Designing a minibinder against a bacterial BPL/LPL catalytic domain-containing protein

Target sequence: MPEWRVIEEGPGDGISNMAVDRAILTACEAGEAPPTLRLYSWKRPTLTVGYAQDIDREIDIERCRVLGIQIVRRPTGGRALLHHHEVTYSFTAPVPHPHFPSSLLGAYRVIAQALLEGLEIIGVQEAALASAGKAEKIRNSSRSPSCLSSINHWEIEVQGAKLVGSAQRRTKKAFLQHGSILINCDRSLLNSLFKYEAADSRFKSMDILNNRVVTLSECLGREVGYREVLQALKQGFSRAFPGRWSQESLSSCELARSASDACSTGVISTS

Starting binder, 79 residues: SRARRLIRELRREFEGQFDAEDVRDLIQDQFPTEEDLEDNFDDVLDLAHEYVQDEMEEQGASPERIQKLQDFFSRFRQQ

Predicted starting complex, target first:
């Protein structure tokens, strides 16, 4: 019988949130942690940027500072995402695992099934995993800095609009996938945090945010609470991954690693 | 590098049926370090294959063209 860990955490600082995800990945690599679902939120609006994203070129750092938006680099690739009105999940597991597919695409699909189960529980019946293919992309001369306004990769959509954005990182012995389930979205604020090389790229990005991004409040036609979403996601994962789920805290080793990581990261990029 | 050769050969054989810049961006976004890419090259191949196939099918590619894509990846995997 497979064993799974779930960790629920209250709002965290952005540097700490990423350090914890990295610490769980390290624990899975070392054979010290089981597959782990972590559900969390953010103390303040936080812009996470992809592992290789050029912050100075793509992000309006001064605007973020003026608005009190923290900028944090994450361990996964992809493009920037504003964490504000959402539930954030991370799922981390050793590779190989007897109850989990060992490929990148396999992991995306089974985690998507768990997310879809949770979305069905909360009342979103038409959600589906988008294919890898190029769906609808607004062309520009450069990559869009925003995850929500860029090419769809393994996203959960409702009638073609993105509801859940995810990114995955794989190492030799483990993987981490994390993402955001949008409850609400201030599209104008989000679009204002980026630098665009061409003026029409900003308008195209805003057009995508208005037409190809959706939130839970919009899908359900009502206000949606954080705890409601969190509980639905726990149930969805329980249904998709049968076995023994244990609700736990970080191990002492994970706590120590995350604290050390956060201290080092804070020195590098906090002002 | 193996990823660069893959993209070059895909472009050569299937030009007009997918955007090679999209494949490069997809790989780079998903495998941000050379170590990640090299450690997971089977996933790189699977990702590229699915992306290009989805693009071709959306454009109405024939079963013969889809088989040609499968043959391409089979040949590439025999390295």
């Amino acid at each position: 019988m497979p064993e799974w860990r779930v960790i629920e955490e209250g709002p965290g600082d952005g540097i700490s949130n990423m350090a914890v995800d990295r610490a769980i990945l390290t624990a899975c690599e070392a054979g010290e942690a089981p597959p782990t679902l972590r559900l969390y939120s953010w103390k303040r609006p936080t812009l996470t940027v992809g592992y290789a994203q050029d912050i100075d070129r793509e992000i309006d750092i001064e605007r973020c500072r003026v608005l009190g938006i923290q900028i944090v680099r994450r361990p996964t690739g992809g493009r920037a995402l504003l964490h504000h009105h959402e539930v954030t999940y991370s799922f981390t597991a050793p590779v190989p695992h007897p109850h989990f597919p060992s490929s990148l695409l396999g992991a995306y699909r089974v985690i998507a099934q768990a997310l879809l189960e949770g979305l069905e529980i909360i009342g979103v019946q038409e959600a589906a995993l988008a294919s890898a293919g190029k769906a609808e992309k607004i062309r520009n001369s450069s990559r869009s800095p925003s995850c929500l306004s860029s090419i769809n990769h393994w996203e959960i959509e409702v009638q073609g609009a993105k509801l859940v954005g995810s990114a995955q990182r794989r190492t030799k012995k483990a993987f981490l996938q994390h993402g955001s389930i949008l409850i609400n979205c201030d599209r104008s604020l989000l679009n204002s945090l980026f630098k665009y090389e061409a003026a029409d790229s900003r308008f195209k990005s805003m057009d995508i945010l208005n037409n190809r991004v959706v939130t839970l409040s919009e899908c359900l036609g009502r206000e949606v609470g954080y705890r409601e979403v969190l509980q639905a996601l726990k149930q969805g994962f329980s249904r998709a991954f049968p076995g023994r789920w244990s609700q736990e805290s970080l191990s002492s080793c994970e706590l120590a690693r995350s604290a050390s990581d956060a201290c080092s990261t804070g020195v590098i990029s906090t002002s | 590098s193996r990823a660069r050769r893959l993209i070059r050969e895909l472009r050569r054989e299937f030009e007009g049926q997918f955007d090679a810049e999209d494949v490069r961006d997809l790989i780079q976004d998903q495998f941000p370090t050379e170590e990640d890419l090299e450690d997971n090259f089977d996933d790189v191949l699977d990702l590229a294959h699915e992306y290009v196939q989805d693009e071709m099918e959306e454009q109405g590619a024939s079963p013969e063209r889809i088989q040609k894509l499968q043959d391409f990846f089979s040949r590439f995997r025999q390295q």

The target site combines hydrophobic side chains (Leu104, Leu105, Trp154), loops around Tyr51 and Gly78, and basic residues (Arg109, Arg169, Arg170). The binder meets it with helices 2 and 3 and their connecting loop. All structures and binding effects here are computed, not measured, and may be mistaken. Each step mutates the working design, the best binder so far.

1. What does D29A/D43E do, when binder Asp29 hydrogen-bonds to target Gly78 through its backbone and binder Asp43 pairs with target Arg170? Computed binding goes down sharply. Ala29 bonds to target Gly77 instead, Glu43 lacks the salt bridge, and binder Gln30 loses its bond to target Gln168. Glutamate may be too long here, though either mutation could be responsible.

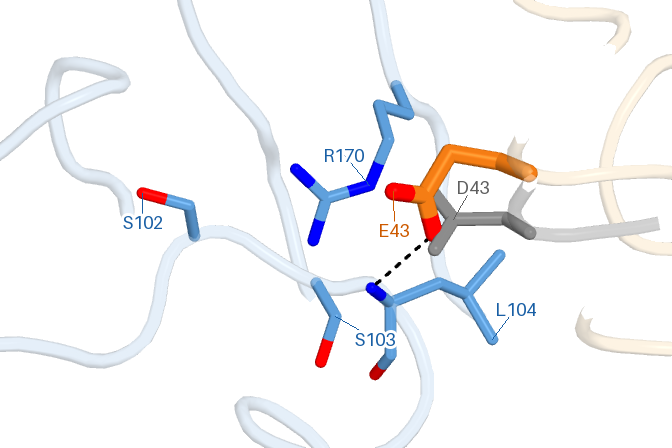
D43E, with the old side chain gray, the new one orange, and target Ser103, Leu104 and Arg170 blue. Only one of the repeated predictions is pictured each time, with dashes for its possible hydrogen bonds; the text goes by what most predictions agree on, which may be fewer bonds.

2. How does D46N/E50K fare, given that binder Asp46 grazes target Leu105 and binder Glu50 pairs with target Arg109? Predicted affinity is about the same, and the starting design stays. Lys50 loses the salt bridge but still lies against target Leu105 and Trp154, suggesting that packing matters more than charge here.

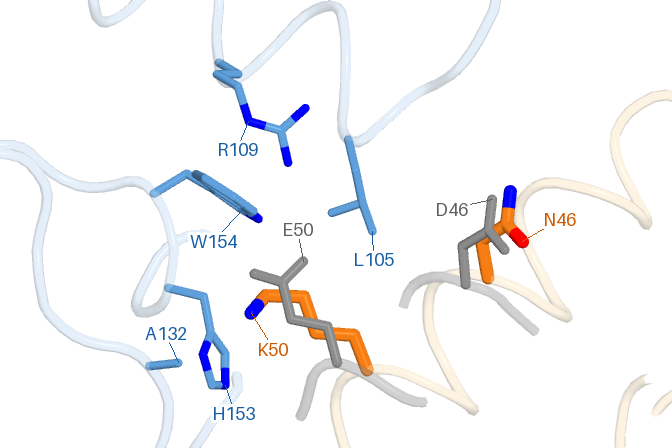
E50K and D46N beside target Leu105, Arg109 and Trp154.

3. In helix 2, Asp25 brushes target Arg143 and Asp29 rests on target Gly78, so what follows from D25Y/D29L? The pair is predicted to diminish binding. Tyr25 bonds to target Ser142, while Leu29 contacts target Gly78 and Arg79 without the backbone bond. Removing two acids near arginines may cost more than the new packing returns.

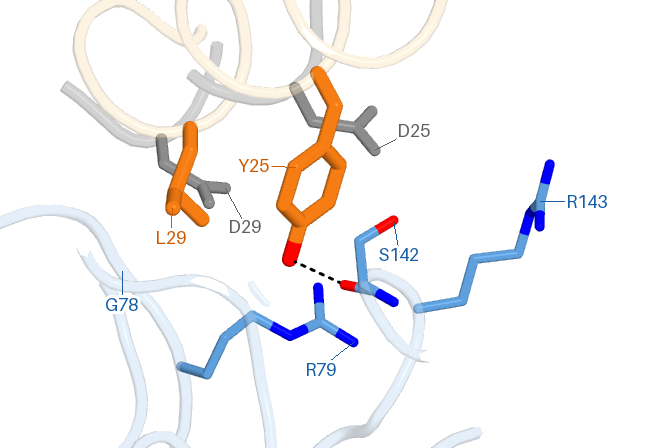
D29L and D25Y near target Gly78, Arg79, Ser142 and Arg143.

4. What about D22E/P32V, where binder Asp22 touches target Ile151 and the loop's Pro32 touches target Tyr51? Predicted affinity is higher, and this becomes the working design. Glu22 forms a salt bridge with target Lys137, Val32 reaches target Arg169 as well as Tyr51, and binder Asp39 meets target Lys172. Either mutation could supply the gain.

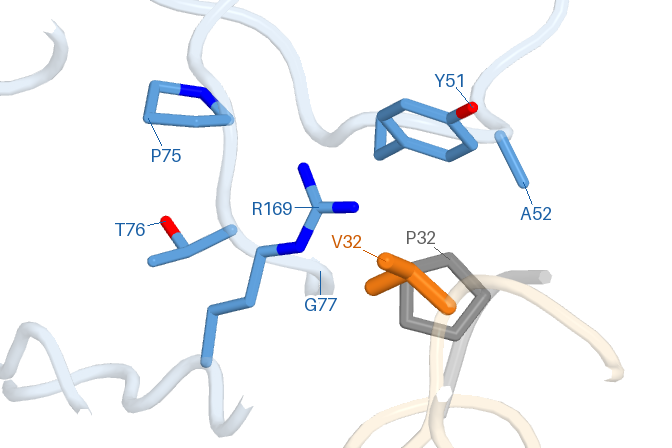
P32V among target Tyr51, Ala52, Gly77 and Arg169.

5. Binder Glu22 now pairs with target Lys137, and binder Thr33 leans on target Tyr51, so what does E22M/T33G bring? Computed binding goes down. Met22 touches target Ser142, Gly33 has no lasting partner, and binder Asp36, Asp39 and Asn40 lose contacts. Flexible glycine may loosen the loop leading into helix 3.

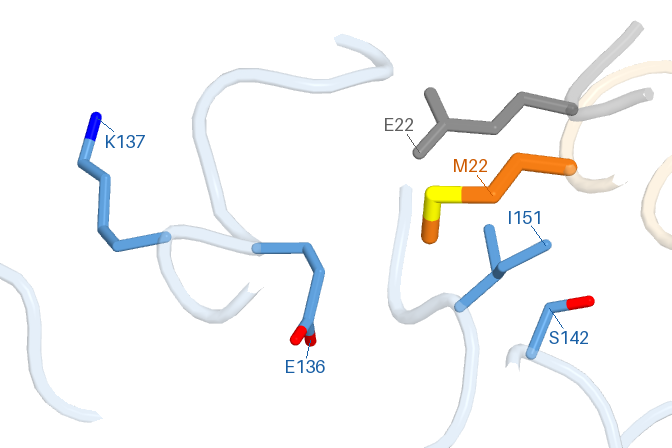
E22M near target Lys137, Ser142 and Ile151.

6. What happens with D25Y/L47I, when binder Asp25 skims target Arg143 and binder Leu47 sits against target Trp154? Predicted affinity is far lower. Tyr25 bonds to target Arg79, but the binder shifts, Ile47 and Glu50 leave target Trp154, and Gln30 loses its bond to target Tyr108. Isoleucine branches nearer the backbone and may fit poorly, although Tyr25 could share the blame.

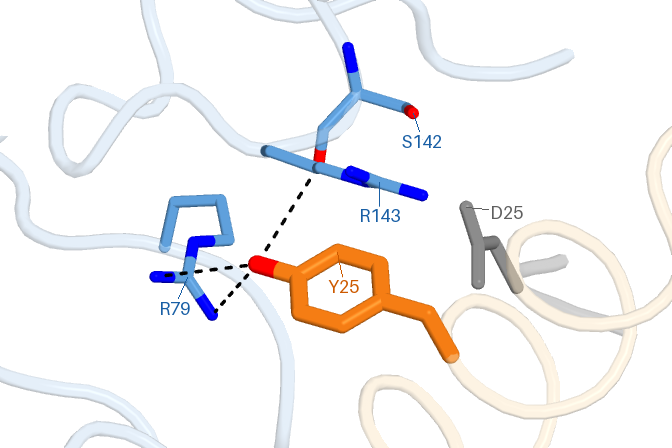
D25Y beside target Arg79, Ser142 and Arg143.

7. How does D29W/D54H compare with the working design, whose Asp29 now pairs with target Arg143 and whose Asp54 bonds to target Ser131? It is predicted to be damaging. Trp29 spreads over target Gln53, Gly78 and Arg79, and His54 touches target Gly133. Added bulk seems a poor substitute for the acids' polar interactions.

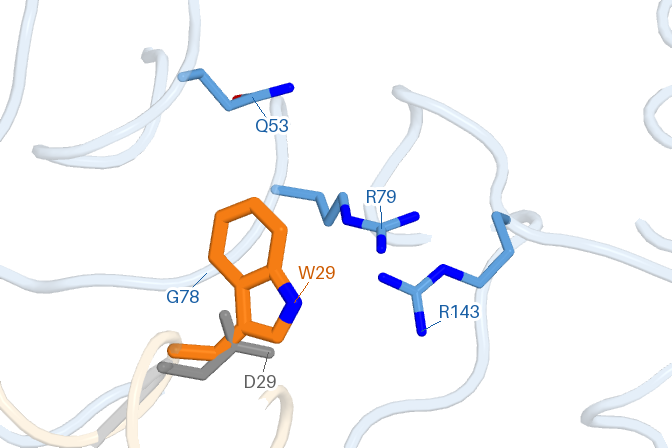
D29W among target Gln53, Gly78, Arg79 and Arg143.

8. What comes of E22A/E55Q, with binder Glu22 paired to target Lys137 and binder Glu55 just reaching target Gly133 and Lys137? Computed binding hardly moves, and the working design stays. Neither new residue holds a contact, so the Lys137 salt bridge looks dispensable, and Val32 becomes the likelier source of the gain in step 4.

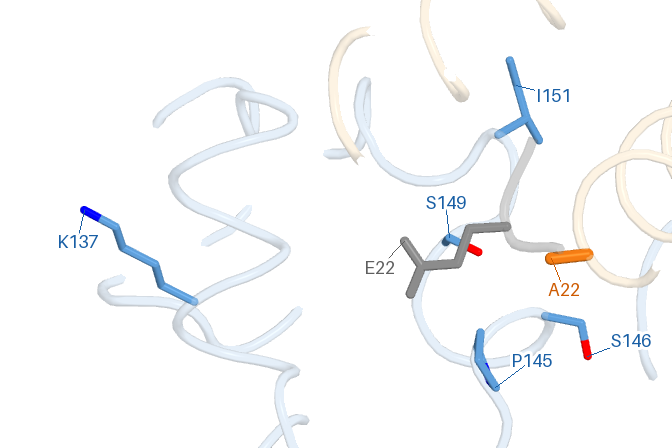
E22A near target Lys137, Ser149 and Ile151.

9. In helix 3, Asn40 bonds to the backbone of target Arg170 and Leu47 meets target Trp154, so where does N40E/L47Y lead? Computed binding falls steeply. The binder cannot be placed reliably, leaving no contacts to interpret. Either larger side chain might disrupt a close fit.

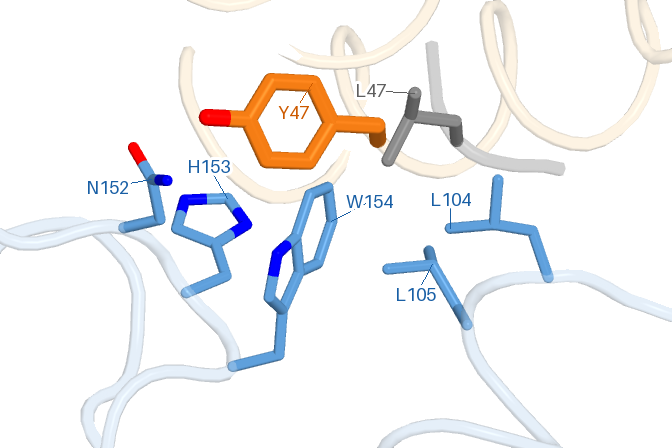
L47Y beside target Leu104, Leu105, His153 and Trp154.

10. What is the effect of E22D/N40A, which shortens the binder residues bonded to target Lys137 and Arg170? It is predicted to be very damaging. Asp22 scarcely reaches the lysine, and Ala40 makes no stable contact. Since position 22 accepts even alanine in step 8, losing the hydrogen-bonding amide of Asn40 is the likelier cause.

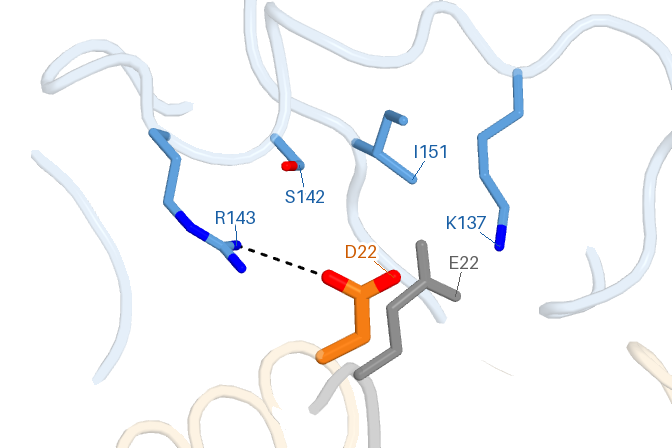
E22D near target Lys137, Arg143 and Ile151.

11. How does T33Y/D43N fare, when binder Thr33 touches target Tyr51 and binder Asp43 engages target Ser103, Leu104 and Arg170? It is predicted to boost binding, and both mutations join the working design. Tyr33 lies against target Tyr51, Pro75 and Arg169 and bonds to the Pro75 backbone. Asn43 gives up the Arg170 salt bridge but keeps its bond to the target's Leu104 backbone, while binder Asn40 gains one to target Thr171. The aromatic ring plausibly fills space that threonine leaves open, though neither mutation is tested alone.

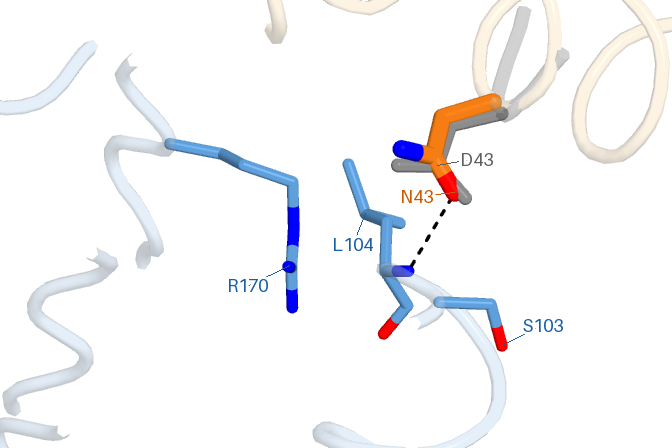
D43N beside target Ser103, Leu104 and Arg170.

12. Binder Asp46 grazes target Ser103 and Leu105, and binder Glu55 now pairs with target Arg139, so what does D46E/E55Q do? Predicted affinity is essentially unchanged, and neither mutation is kept. Glu46 settles on target Leu105 and Gln55 bonds to target Gly133, perhaps offsetting the salt bridges lost at binder positions 55 and 29.

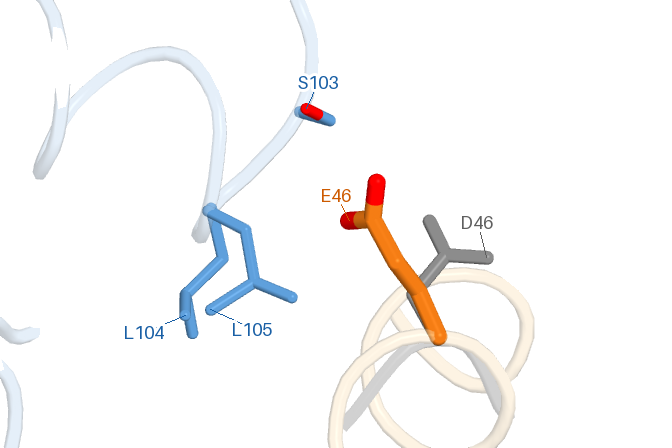
D46E near target Ser103, Leu104 and Leu105.

13. What about Y51F/K68R, where the binder's own Tyr51 rests on target His153 and Lys68, in helix 4, has no regular target partner? The pair is predicted to be tolerated, without gain, and is set aside. Phe51 keeps the histidine contact and Arg68 stays unengaged, suggesting that the tyrosine hydroxyl adds little.

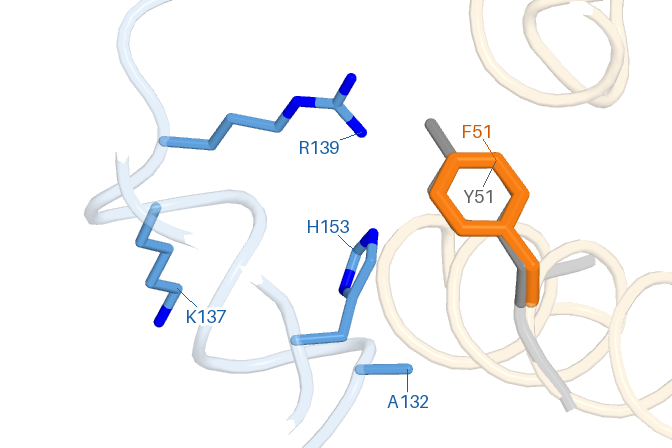
Y51F beside target Ala132, Arg139 and His153.

14. What happens with D19N/Y51F, which couples the same ring change to a mutation of Asp19, a binder loop residue off the interface? Computed binding stays level, and the working design stands. Asn19 finds no partner and Phe51 again meets target His153, so the ring alone appears sufficient.

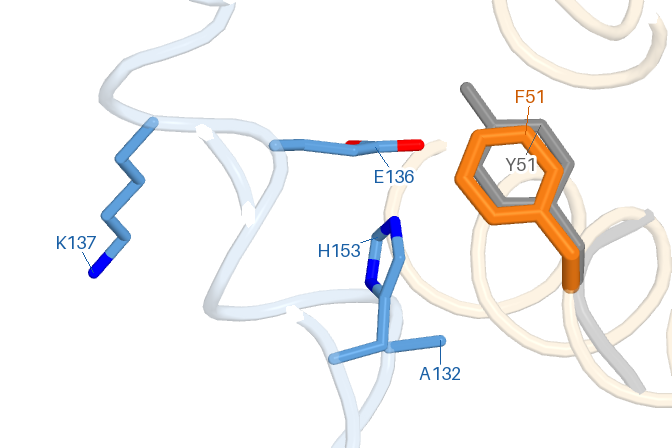
Y51F near target Glu136, Lys137 and His153.

15. With binder Phe31 against target Leu104 and binder Asn40 bonded to the backbone of target Arg170 and Thr171, what follows from F31I/N40V? Predicted affinity is much lower, and no dependable binding arrangement emerges. Valine cannot make side-chain hydrogen bonds, which may explain the drop, but losing the Phe31 ring could also contribute.

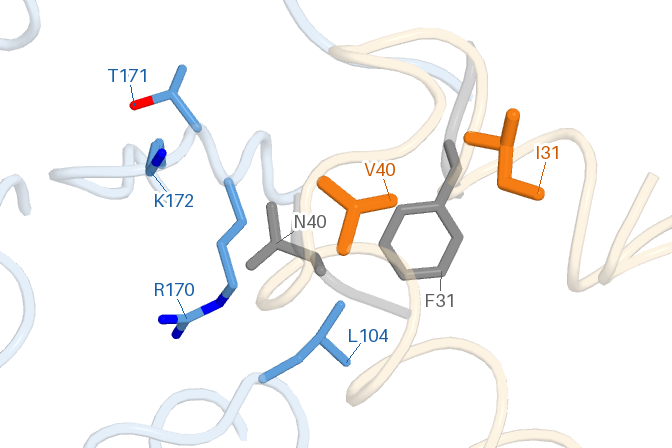
N40V and F31I overlaid on the working design's pose, with target Leu104, Arg170, Thr171 and Lys172.

16. What does Y33D/E55R bring, when binder Tyr33 contacts target Tyr51, Pro75 and Arg169 and binder Glu55 pairs with target Arg139? Computed binding goes down. The binder shifts, Asp33 only brushes target Tyr51, and Arg55 holds no contact. Lost aromatic packing is a likely cause, possibly compounded by repulsion between Arg55 and target Arg139.

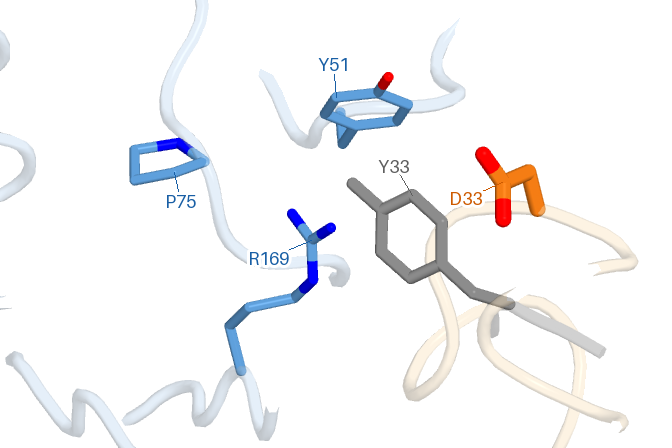
Y33D beside target Tyr51, Pro75 and Arg169.

The best design comes from step 11 and carries D22E/P32V/T33Y/D43N. Its predicted affinity is far higher than the starting binder's, and its interface is modelled with confidence.

Final binder: SRARRLIRELRREFEGQFDAEEVRDLIQDQFVYEEDLEDNFDNVLDLAHEYVQDEMEEQGASPERIQKLQDFFSRFRQQ

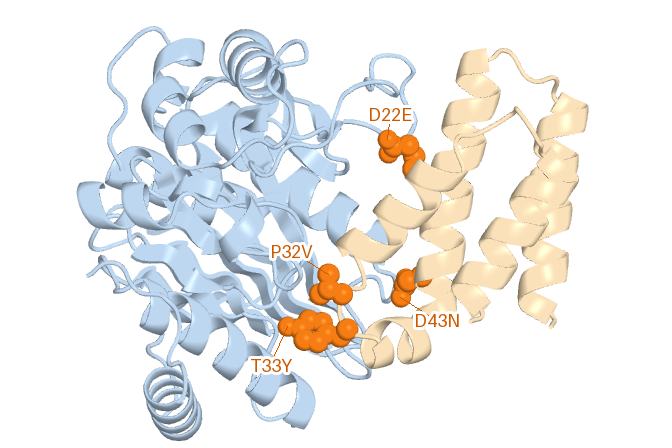
The final complex, with the target pale blue, the binder pale orange and the mutated side chains as orange spheres.

The predictions favor a binder loop that packs around target Tyr51 and Pro75, with valine at position 32 and tyrosine at 33. In helix 3, they favor short polar side chains that bond to the target backbone: asparagine at 40, and asparagine or aspartate at 43. Binder Phe31 and Leu47 supply hydrophobic contact with target Leu104 and Trp154. Binder Gln30 bonds to target Tyr108 and Gln168, and binder Asp36 pairs with target Arg169, though neither is tested by mutation.

Because mutations come in pairs, individual blame is tentative. Still, the predictions argue against replacing binder Asp29, Phe31, Asn40 or Leu47, and against tyrosine at 25, glycine or aspartate at 33, and glutamate at 43. Salt bridges from binder positions 22, 50 and 55 appear expendable, so even on this basic surface, close fit and hydrogen bonds to the backbone seem to count for more than charge pairing.